# Side-chain swaps in a nanobody against a Knr4/Smi1-like protein

The target was a Knr4/Smi1-like domain-containing protein from Bacteroidota.

Target sequence: MKVNEVIDLIKSTYPDSWFKEVNQEWIKEIESKYSELPKNLKTLYNQLGYGGIGPSHYAIHVLMEPEEIYDPLTAKELAGKLIVGDDFAGCCYAYDTQDNWQFGYIEHTGEFESLEGVYSDFIDFLRALATNEKE

Starting nanobody (VHH), numbered sequentially along the chain: QVQLQESGGGLVQPGGSLRLSCAASGSGFKINGMGWYRQDPGKGRELVALINNAGKTYYAGSVKGRFTISRDNAKNTVYLEMSSLKPEDTAVYYCNAFLVDGDREFRYFWGQGTQVTVSS

A model of the two together, with the target as the first chain:
Amino acid sequence: MKVNEVIDLIKSTYPDSWFKEVNQEWIKEIESKYSELPKNLKTLYNQLGYGGIGPSHYAIHVLMEPEEIYDPLTAKELAGKLIVGDDFAGCCYAYDTQDNWQFGYIEHTGEFESLEGVYSDFIDFLRALATNEKE
Amino acid sequence: QVQLQESGGGLVQPGGSLRLSCAASGSGFKINGMGWYRQDPGKGRELVALINNAGKTYYAGSVKGRFTISRDNAKNTVYLEMSSLKPEDTAVYYCNAFLVDGDREFRYFWGQGTQVTVSS
Repeated sequence: MKVNEVIDLIKSTYPDSWFKEVNQEWIKEIESKYSELPKNLKTLYNQLGYGGIGPSHYAIHVLMEPEEIYDPLTAKELAGKLIVGDDFAGCCYAYDTQDNWQFGYIEHTGEFESLEGVYSDFIDFLRALATNEKE
Repeated sequence: QVQLQESGGGLVQPGGSLRLSCAASGSGFKINGMGWYRQDPGKGRELVALINNAGKTYYAGSVKGRFTISRDNAKNTVYLEMSSLKPEDTAVYYCNAFLVDGDREFRYFWGQGTQVTVSS
């Protein structure tokens, strides 16, 4: 499913959602510090932005660094994992910029787990969320 | 600027109960989630319990069935009811809040922590 089709599905399934424009200077700063974003993720930010789905069921984050969320010791172990999603119930979805932007999640224990073979990327996870097929 | 203030910690015997509170103060914020973490010296903070605006909750396996998180949206306050306390629950407990700051972006804030000590 293309990114625009996932966006339309989210908006039709969760009409009470809210979204705001992404700060493009932050995207440039991230790309300078790490590397260029995956195409689908950049398209998601450009066409949808960030915000709350439903409006408090799930959050789309703009590549938050671990030190913005976790204590210093945990954040050090998560260096290079950038957070893109949060269900506010103990799991964050993230990309590992130090492993070719591999998609995965951070468990409540602070450990990163790859979602290779489960979801191709964050947009695929959002498709599953919007169809109640999420893992 | 948002400030989080914990209260309710203290010394309690095994099997006892405590109620922790965390109040968020400030203006122009919408709180999306609040919760509790705990920390032993020299280790990272472990998630204990979370609650979001929709009422979705999470409990660490070690506290499930013994701890209850609840929220008073009118007061921007989260509570942790702790019962059947064990020596292993001894830690500094930190409040955490996840909120939208005005019209910009999500932010996470931490309290200063409150000590819970379970010993005879």

All structures and effects described here are predictions from a structural model, plausible but not verified by measurement.

## Trial 1: F106W

Once F106W was made, the binder was predicted to grip the target about as tightly as the parent sequence, here the starting design. The swap enlarged an aromatic side chain in CDR3. Neither version could be placed reliably on the target, so no contacts could be assigned, and F106 was retained.

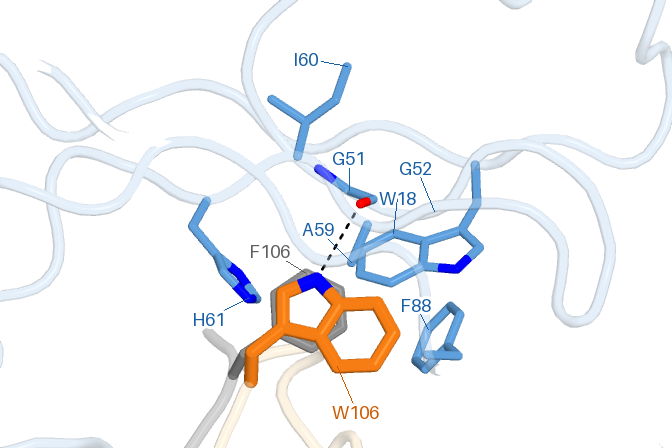
F106W with target W18, A59, H61 and F88, showing the old side chain in gray, the new one in orange and target residues in blue. In every panel, a dashed line is a polar contact in that particular model; the text counts only contacts that most of the models share.

## Trial 2: Y108Q

The predicted affinity of the Y108Q variant was lower than that of the parent sequence. A flexible amide replaced an aromatic ring in CDR3. The loss of ring surface may have mattered, but the binding mode was uncertain with either residue. The binder kept Y108.

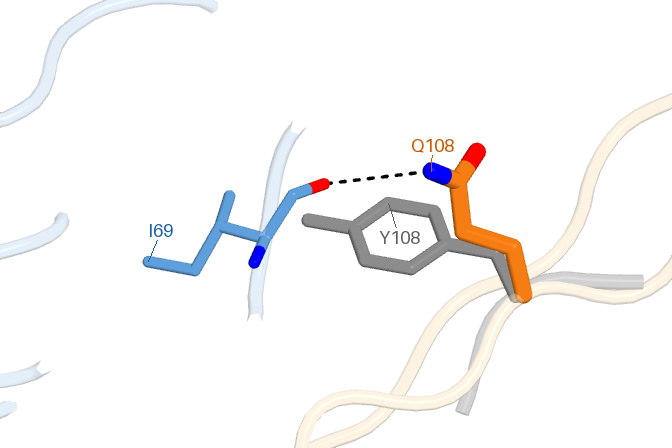
Y108Q with target I69, the old binder superimposed on the new pose.

## Trial 3: F106V

The binder was changed by F106V, and the modelled result was impaired binding. Its position on the target remained unresolved. Since tryptophan had been tolerated here and valine was not, this CDR3 site appeared to need a large or aromatic side chain, beyond hydrophobicity alone. The swap was discarded.

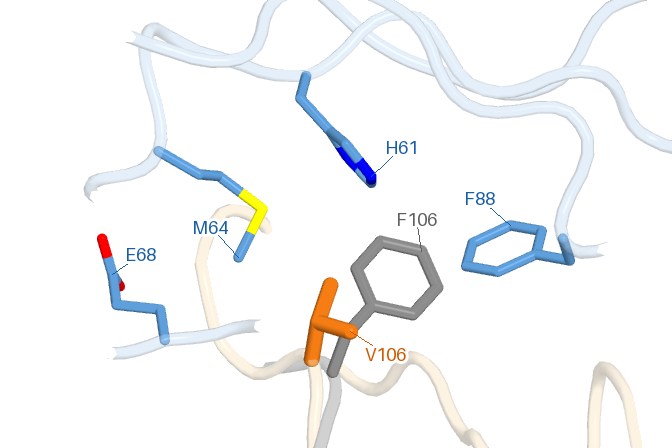
F106V with target H61, M64, E68 and F88, the old binder superimposed on the new pose.

## Trial 4: E105D

For E105D, the model expected binding to stay near the level of the parent sequence. The swap shortened a CDR3 side chain by one methylene group and preserved its negative charge. Neither form gave a dependable view of the interface, and E105 stayed.

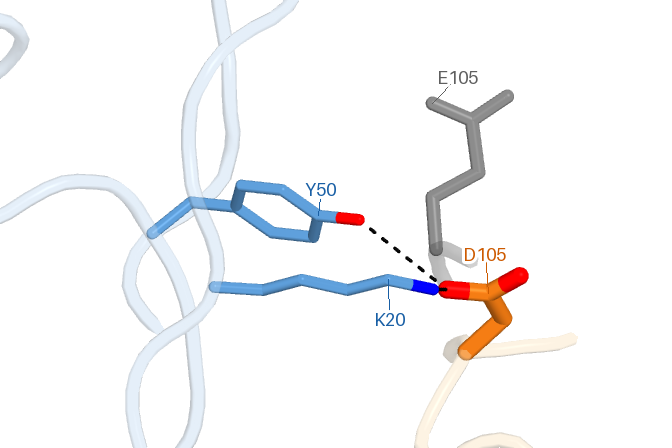
E105D with target K20 and Y50.

## Trial 5: E105V

E105V yielded a binder predicted to grip the target less firmly than the parent sequence. Valine removed the carboxylate that aspartate had preserved, which suggested that the acidic group was useful. The placement was too uncertain to identify a partner for it, and the swap was dropped.

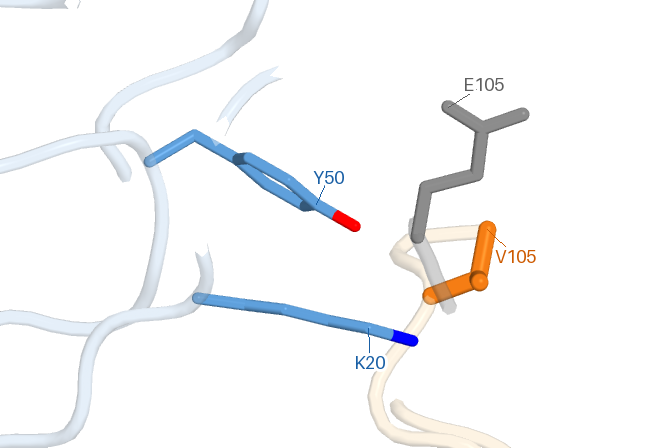
E105V with target K20 and Y50.

## Trial 6: K56G

With K56G in place, the binder was expected to hold the target more loosely than the parent sequence. Glycine removed a long, positively charged side chain from CDR2 and allowed the backbone more freedom. Without a trustworthy complex, these effects could not be separated. The binder retained K56.

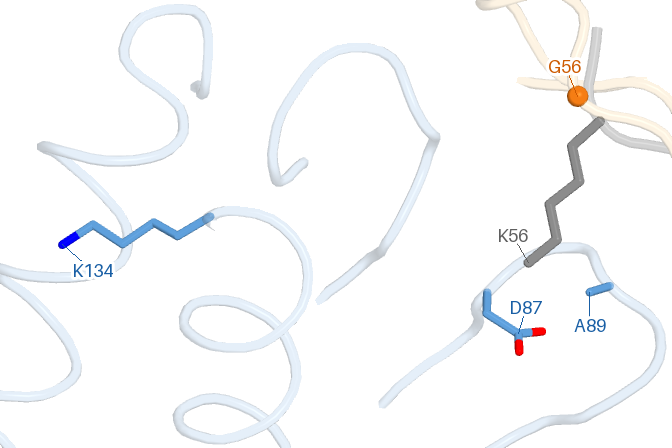
K56G with target D87, A89 and K134.

## Trial 7: N53S

The computed affinity of the N53S variant was higher than that of the parent sequence. With asparagine at this CDR2 position, the binding mode had been undefined. With serine, a credible complex emerged, in which binder S53 formed a hydrogen bond to S56 in a target loop. The shorter polar side chain may have fitted more easily against that loop. N53S was carried forward into the parent sequence.

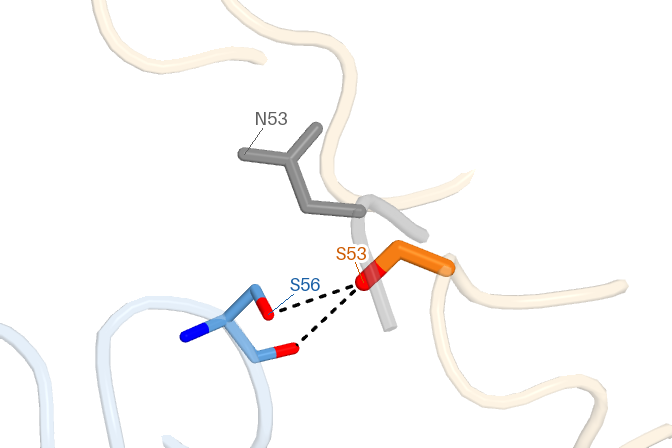
N53S with target S56.

## Trial 8: N32L

The binder was changed by N32L, and a large enhancement of predicted binding followed. Both residues at this CDR1 position lay against target F88, but leucine offered the ring a nonpolar surface in place of an amide, probably a better match.

Contacts also appeared elsewhere. Binder framework residue L47 formed a backbone-to-backbone hydrogen bond with target H108, binder N52 hydrogen-bonded to the backbone of target F88, and binder E105 settled against target Y50. The swap thus seemed to improve the seating of the whole nanobody, and it joined N53S in the parent sequence.

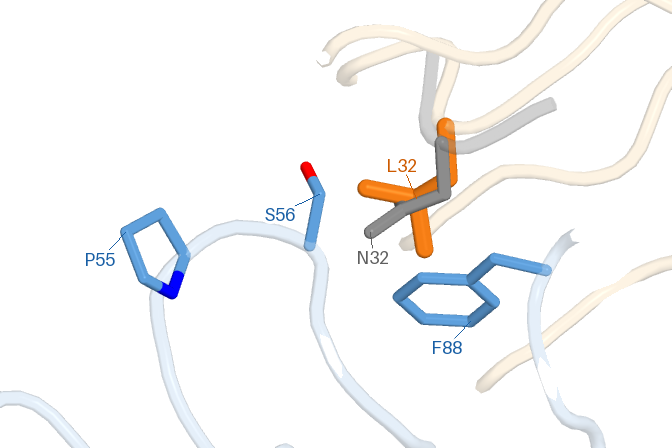
N32L with target P55, S56 and F88.

## Trial 9: R104I

For R104I, the model expected binding to fall. Arginine at this CDR3 position had rested on W18 in a target strand, and isoleucine touched both W18 and target K20. Binder Y58 and F106 gained contact with target A89 and Y50, respectively.

However, the hydrogen bond from binder N52 moved from the backbone of target F88 to that of target S56, and binder E105 no longer lay against target Y50. This rearrangement may have cost more than the added contacts supplied. R104 was kept.

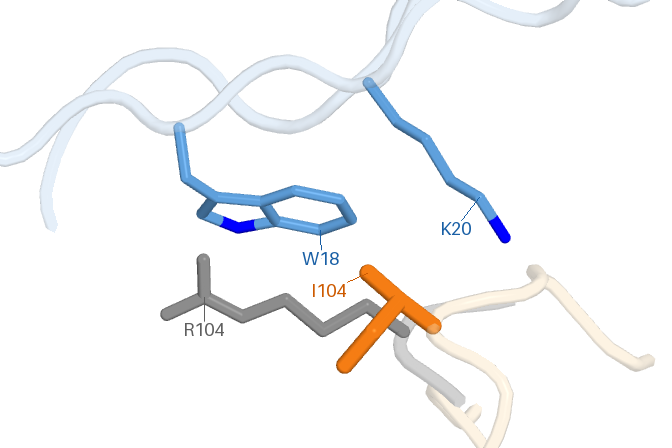
R104I with target W18 and K20.

## Trial 10: F106R

F106R yielded a binder predicted to grip the target far less firmly than the parent sequence. Binder F106 had nestled against target strand residues W18, G51, A59 and H61, whereas the arginine variant could no longer be positioned with confidence. This largely nonpolar patch probably suited a broad ring and accommodated a charge poorly, consistent with the tolerance of tryptophan and the penalty for valine. The swap was rejected.

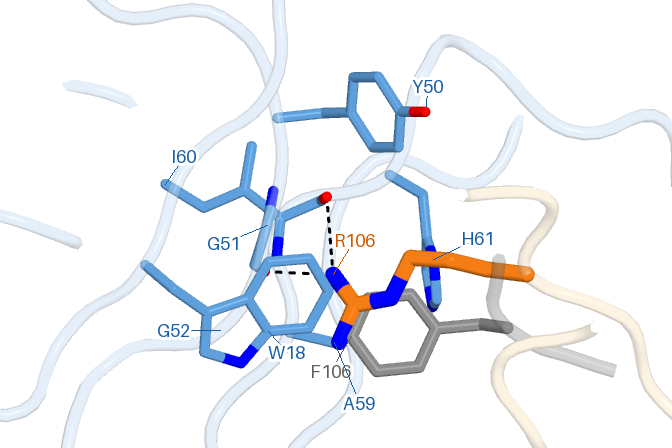
F106R with target W18, G51, A59 and H61.

## Trial 11: L32R

Once L32R was made, the modelled grip on the target was much looser than that of the parent sequence. Arginine maintained contact with target F88 and added a hydrogen bond to the backbone of target P55. Yet the contacts that had accompanied leucine disappeared: binder L47 with target H108, binder N52 with the target F88 backbone, and binder E105 against target Y50. Like asparagine, a polar arginine seemed less able to seat CDR1 beside F88, so L32 remained.

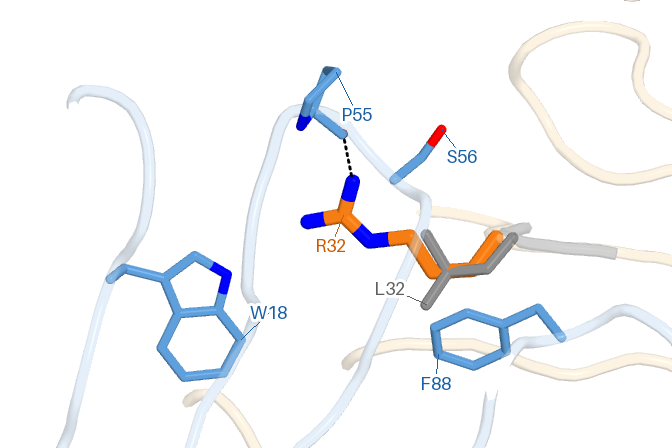
L32R with target P55, S56 and F88.

## Trial 12: Y58V

The Y58V variant's predicted affinity exceeded that of the parent sequence. Tyrosine at this CDR2 position had leaned on target H108 and hydrogen-bonded to it, while valine instead met A89 in a target loop. Binder Y108 gained close contact with target D86, and the hydrogen bond between binder S53 and target S56 was lost.

A compact nonpolar side chain may have allowed a closer fit around A89 that outweighed the lost hydrogen bonds. Y58V was added to the parent sequence.

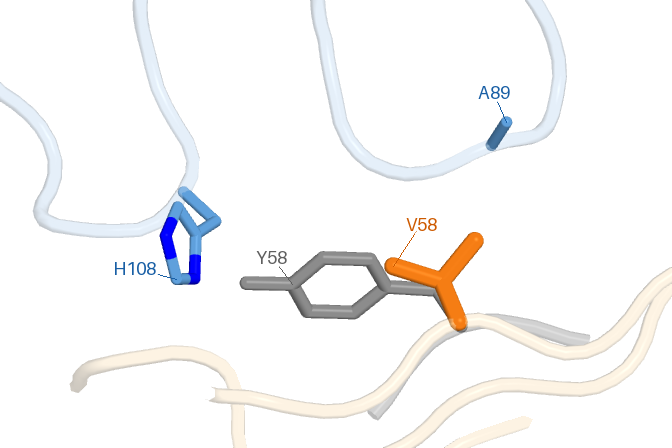
Y58V with target A89 and H108.

## Trial 13: E105Y

The binder was changed by E105Y, and predicted binding was severely impaired. Binder E105 had formed a salt bridge with target K20, and had both hydrogen-bonded to and rested against target Y50. Tyrosine only grazed these residues. Binder L50 and K56 also lost contact with target A89, and binder Y108 lost its close fit against target D86.

The bond from binder S53 to target S56 returned, and the backbone of binder R104 bonded to target Y50, but these evidently did not compensate. Together with the aspartate and valine results, this pointed to a need for negative charge opposite K20. E105 was retained.

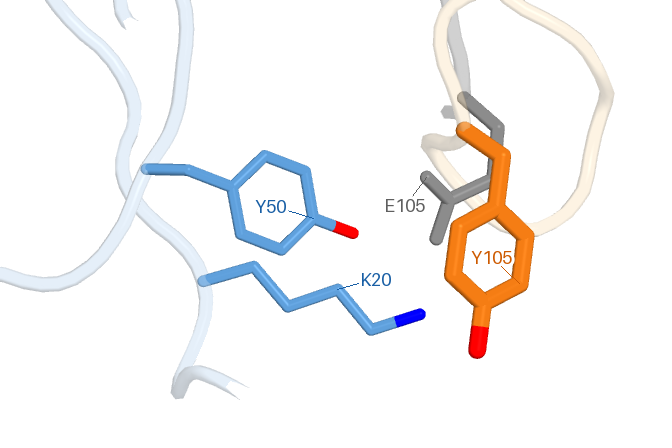
E105Y with target K20 and Y50.

## Trial 14: Y108N

For Y108N, the model expected binding to fall sharply. Binder Y108 had hydrogen-bonded to target H61 and D86 while lying against target M64, I69 and D86. Asparagine made only glancing contact with target E68 and I69.

Binder N52 shifted its hydrogen bond from the backbone of target F88 to that of D87 and came against target F88 and A89. Binder L47 lost its backbone bond to target H108, and binder E105 its close contact with target Y50. As with glutamine, an amide apparently could not replace tyrosine's combination of ring surface and a far-reaching hydroxyl. The swap was discarded.

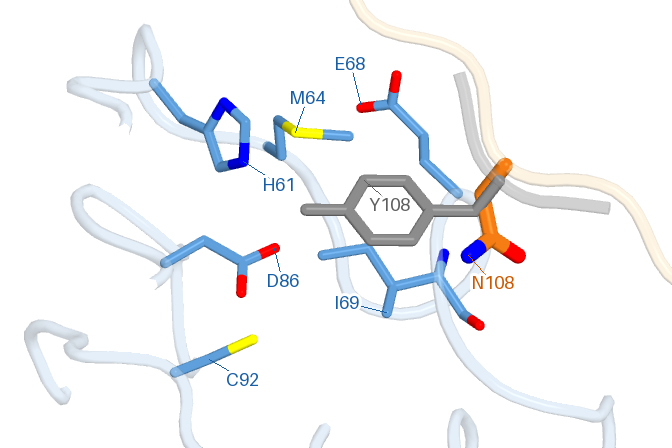
Y108N with target H61, M64, E68, I69 and D86.

## Trial 15: R104L

R104L yielded a binder predicted to grip the target about as firmly as the parent sequence. Leucine rested on target W18 as arginine had, with no contact changes elsewhere. The positive charge therefore seemed dispensable, and the earlier penalty for isoleucine may have reflected its branching next to the backbone. With no clear gain, R104 stayed.

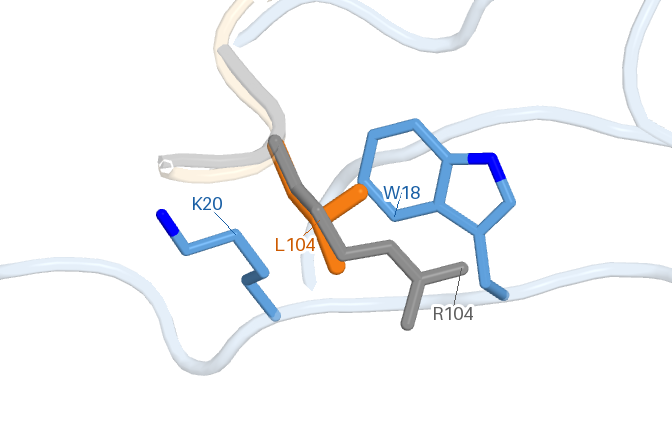
R104L with target W18 and K20.

## Trial 16: F98M

After F98M, the binder was expected to hold the target roughly as tightly as the parent sequence. Both side chains at this CDR3 position contacted target F88, and in the variant binder N52 also lay against that residue. Nonpolar bulk appeared sufficient here, with or without a ring. The swap was not carried forward.

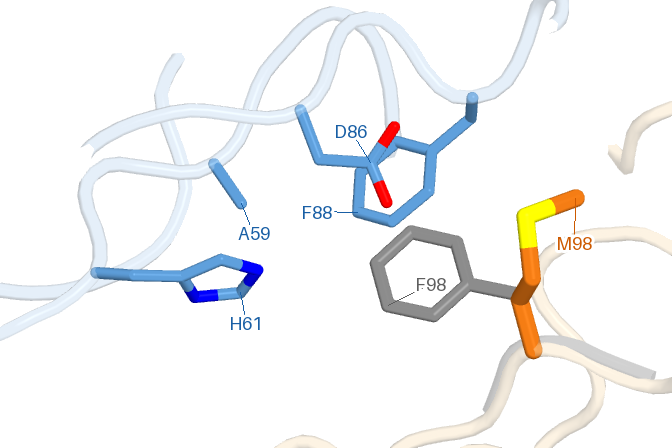
F98M with target A59, H61, D86 and F88.

## Final design

The best design carried N32L+N53S+Y58V. Its predicted binding was far stronger than that of the starting nanobody, and its interface was modelled with confidence.

Final sequence: QVQLQESGGGLVQPGGSLRLSCAASGSGFKILGMGWYRQDPGKGRELVALINSAGKTVYAGSVKGRFTISRDNAKNTVYLEMSSLKPEDTAVYYCNAFLVDGDREFRYFWGQGTQVTVSS

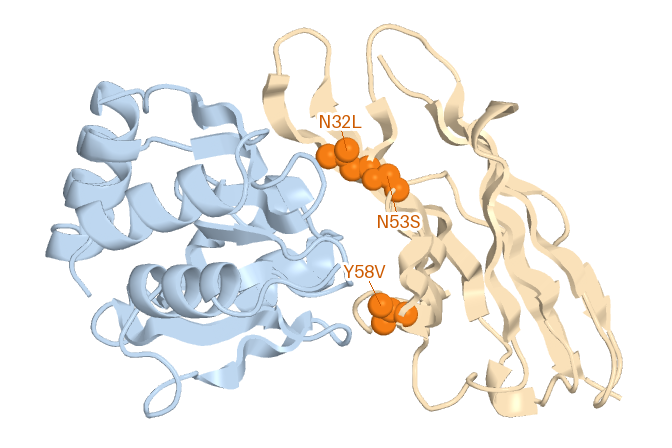
The final complex, with the target in pale blue, the binder in pale orange and the side chains changed by N32L+N53S+Y58V as orange spheres.

## What the predictions favored against this target

The predictions favored nonpolar side chains around the target loop bearing F88 and A89. Against F88, leucine was preferred at binder position 32, and phenylalanine or methionine served at 98. Target A89 was met by a compact valine at binder position 58, alongside binder L50 and K56. Serine was preferred to asparagine at binder position 53, although its hydrogen bond was absent from the final complex.

In CDR3, the model favored a large aromatic residue at 106, facing target W18, G51, A59, H61 and F88. It also favored tyrosine at 108, bonding to target H61 and D86, and an acidic residue at 105, opposite target K20 and Y50. Arginine or leucine suited position 104, against target W18.

Backbone hydrogen bonds supported these contacts, linking binder N52 to target F88 and binder D103 to target K20. Binder framework residues R45, L47 and W110 formed others with target D71, H108 and I69, respectively, although none of these binder positions was varied.

The predictions disfavored polar or charged residues at binder position 32, valine or arginine at 106, amides at 108, loss of the acid at 105, isoleucine at 104 and glycine at 56. An added local contact did not improve predicted binding when it came with disruption of the wider interface.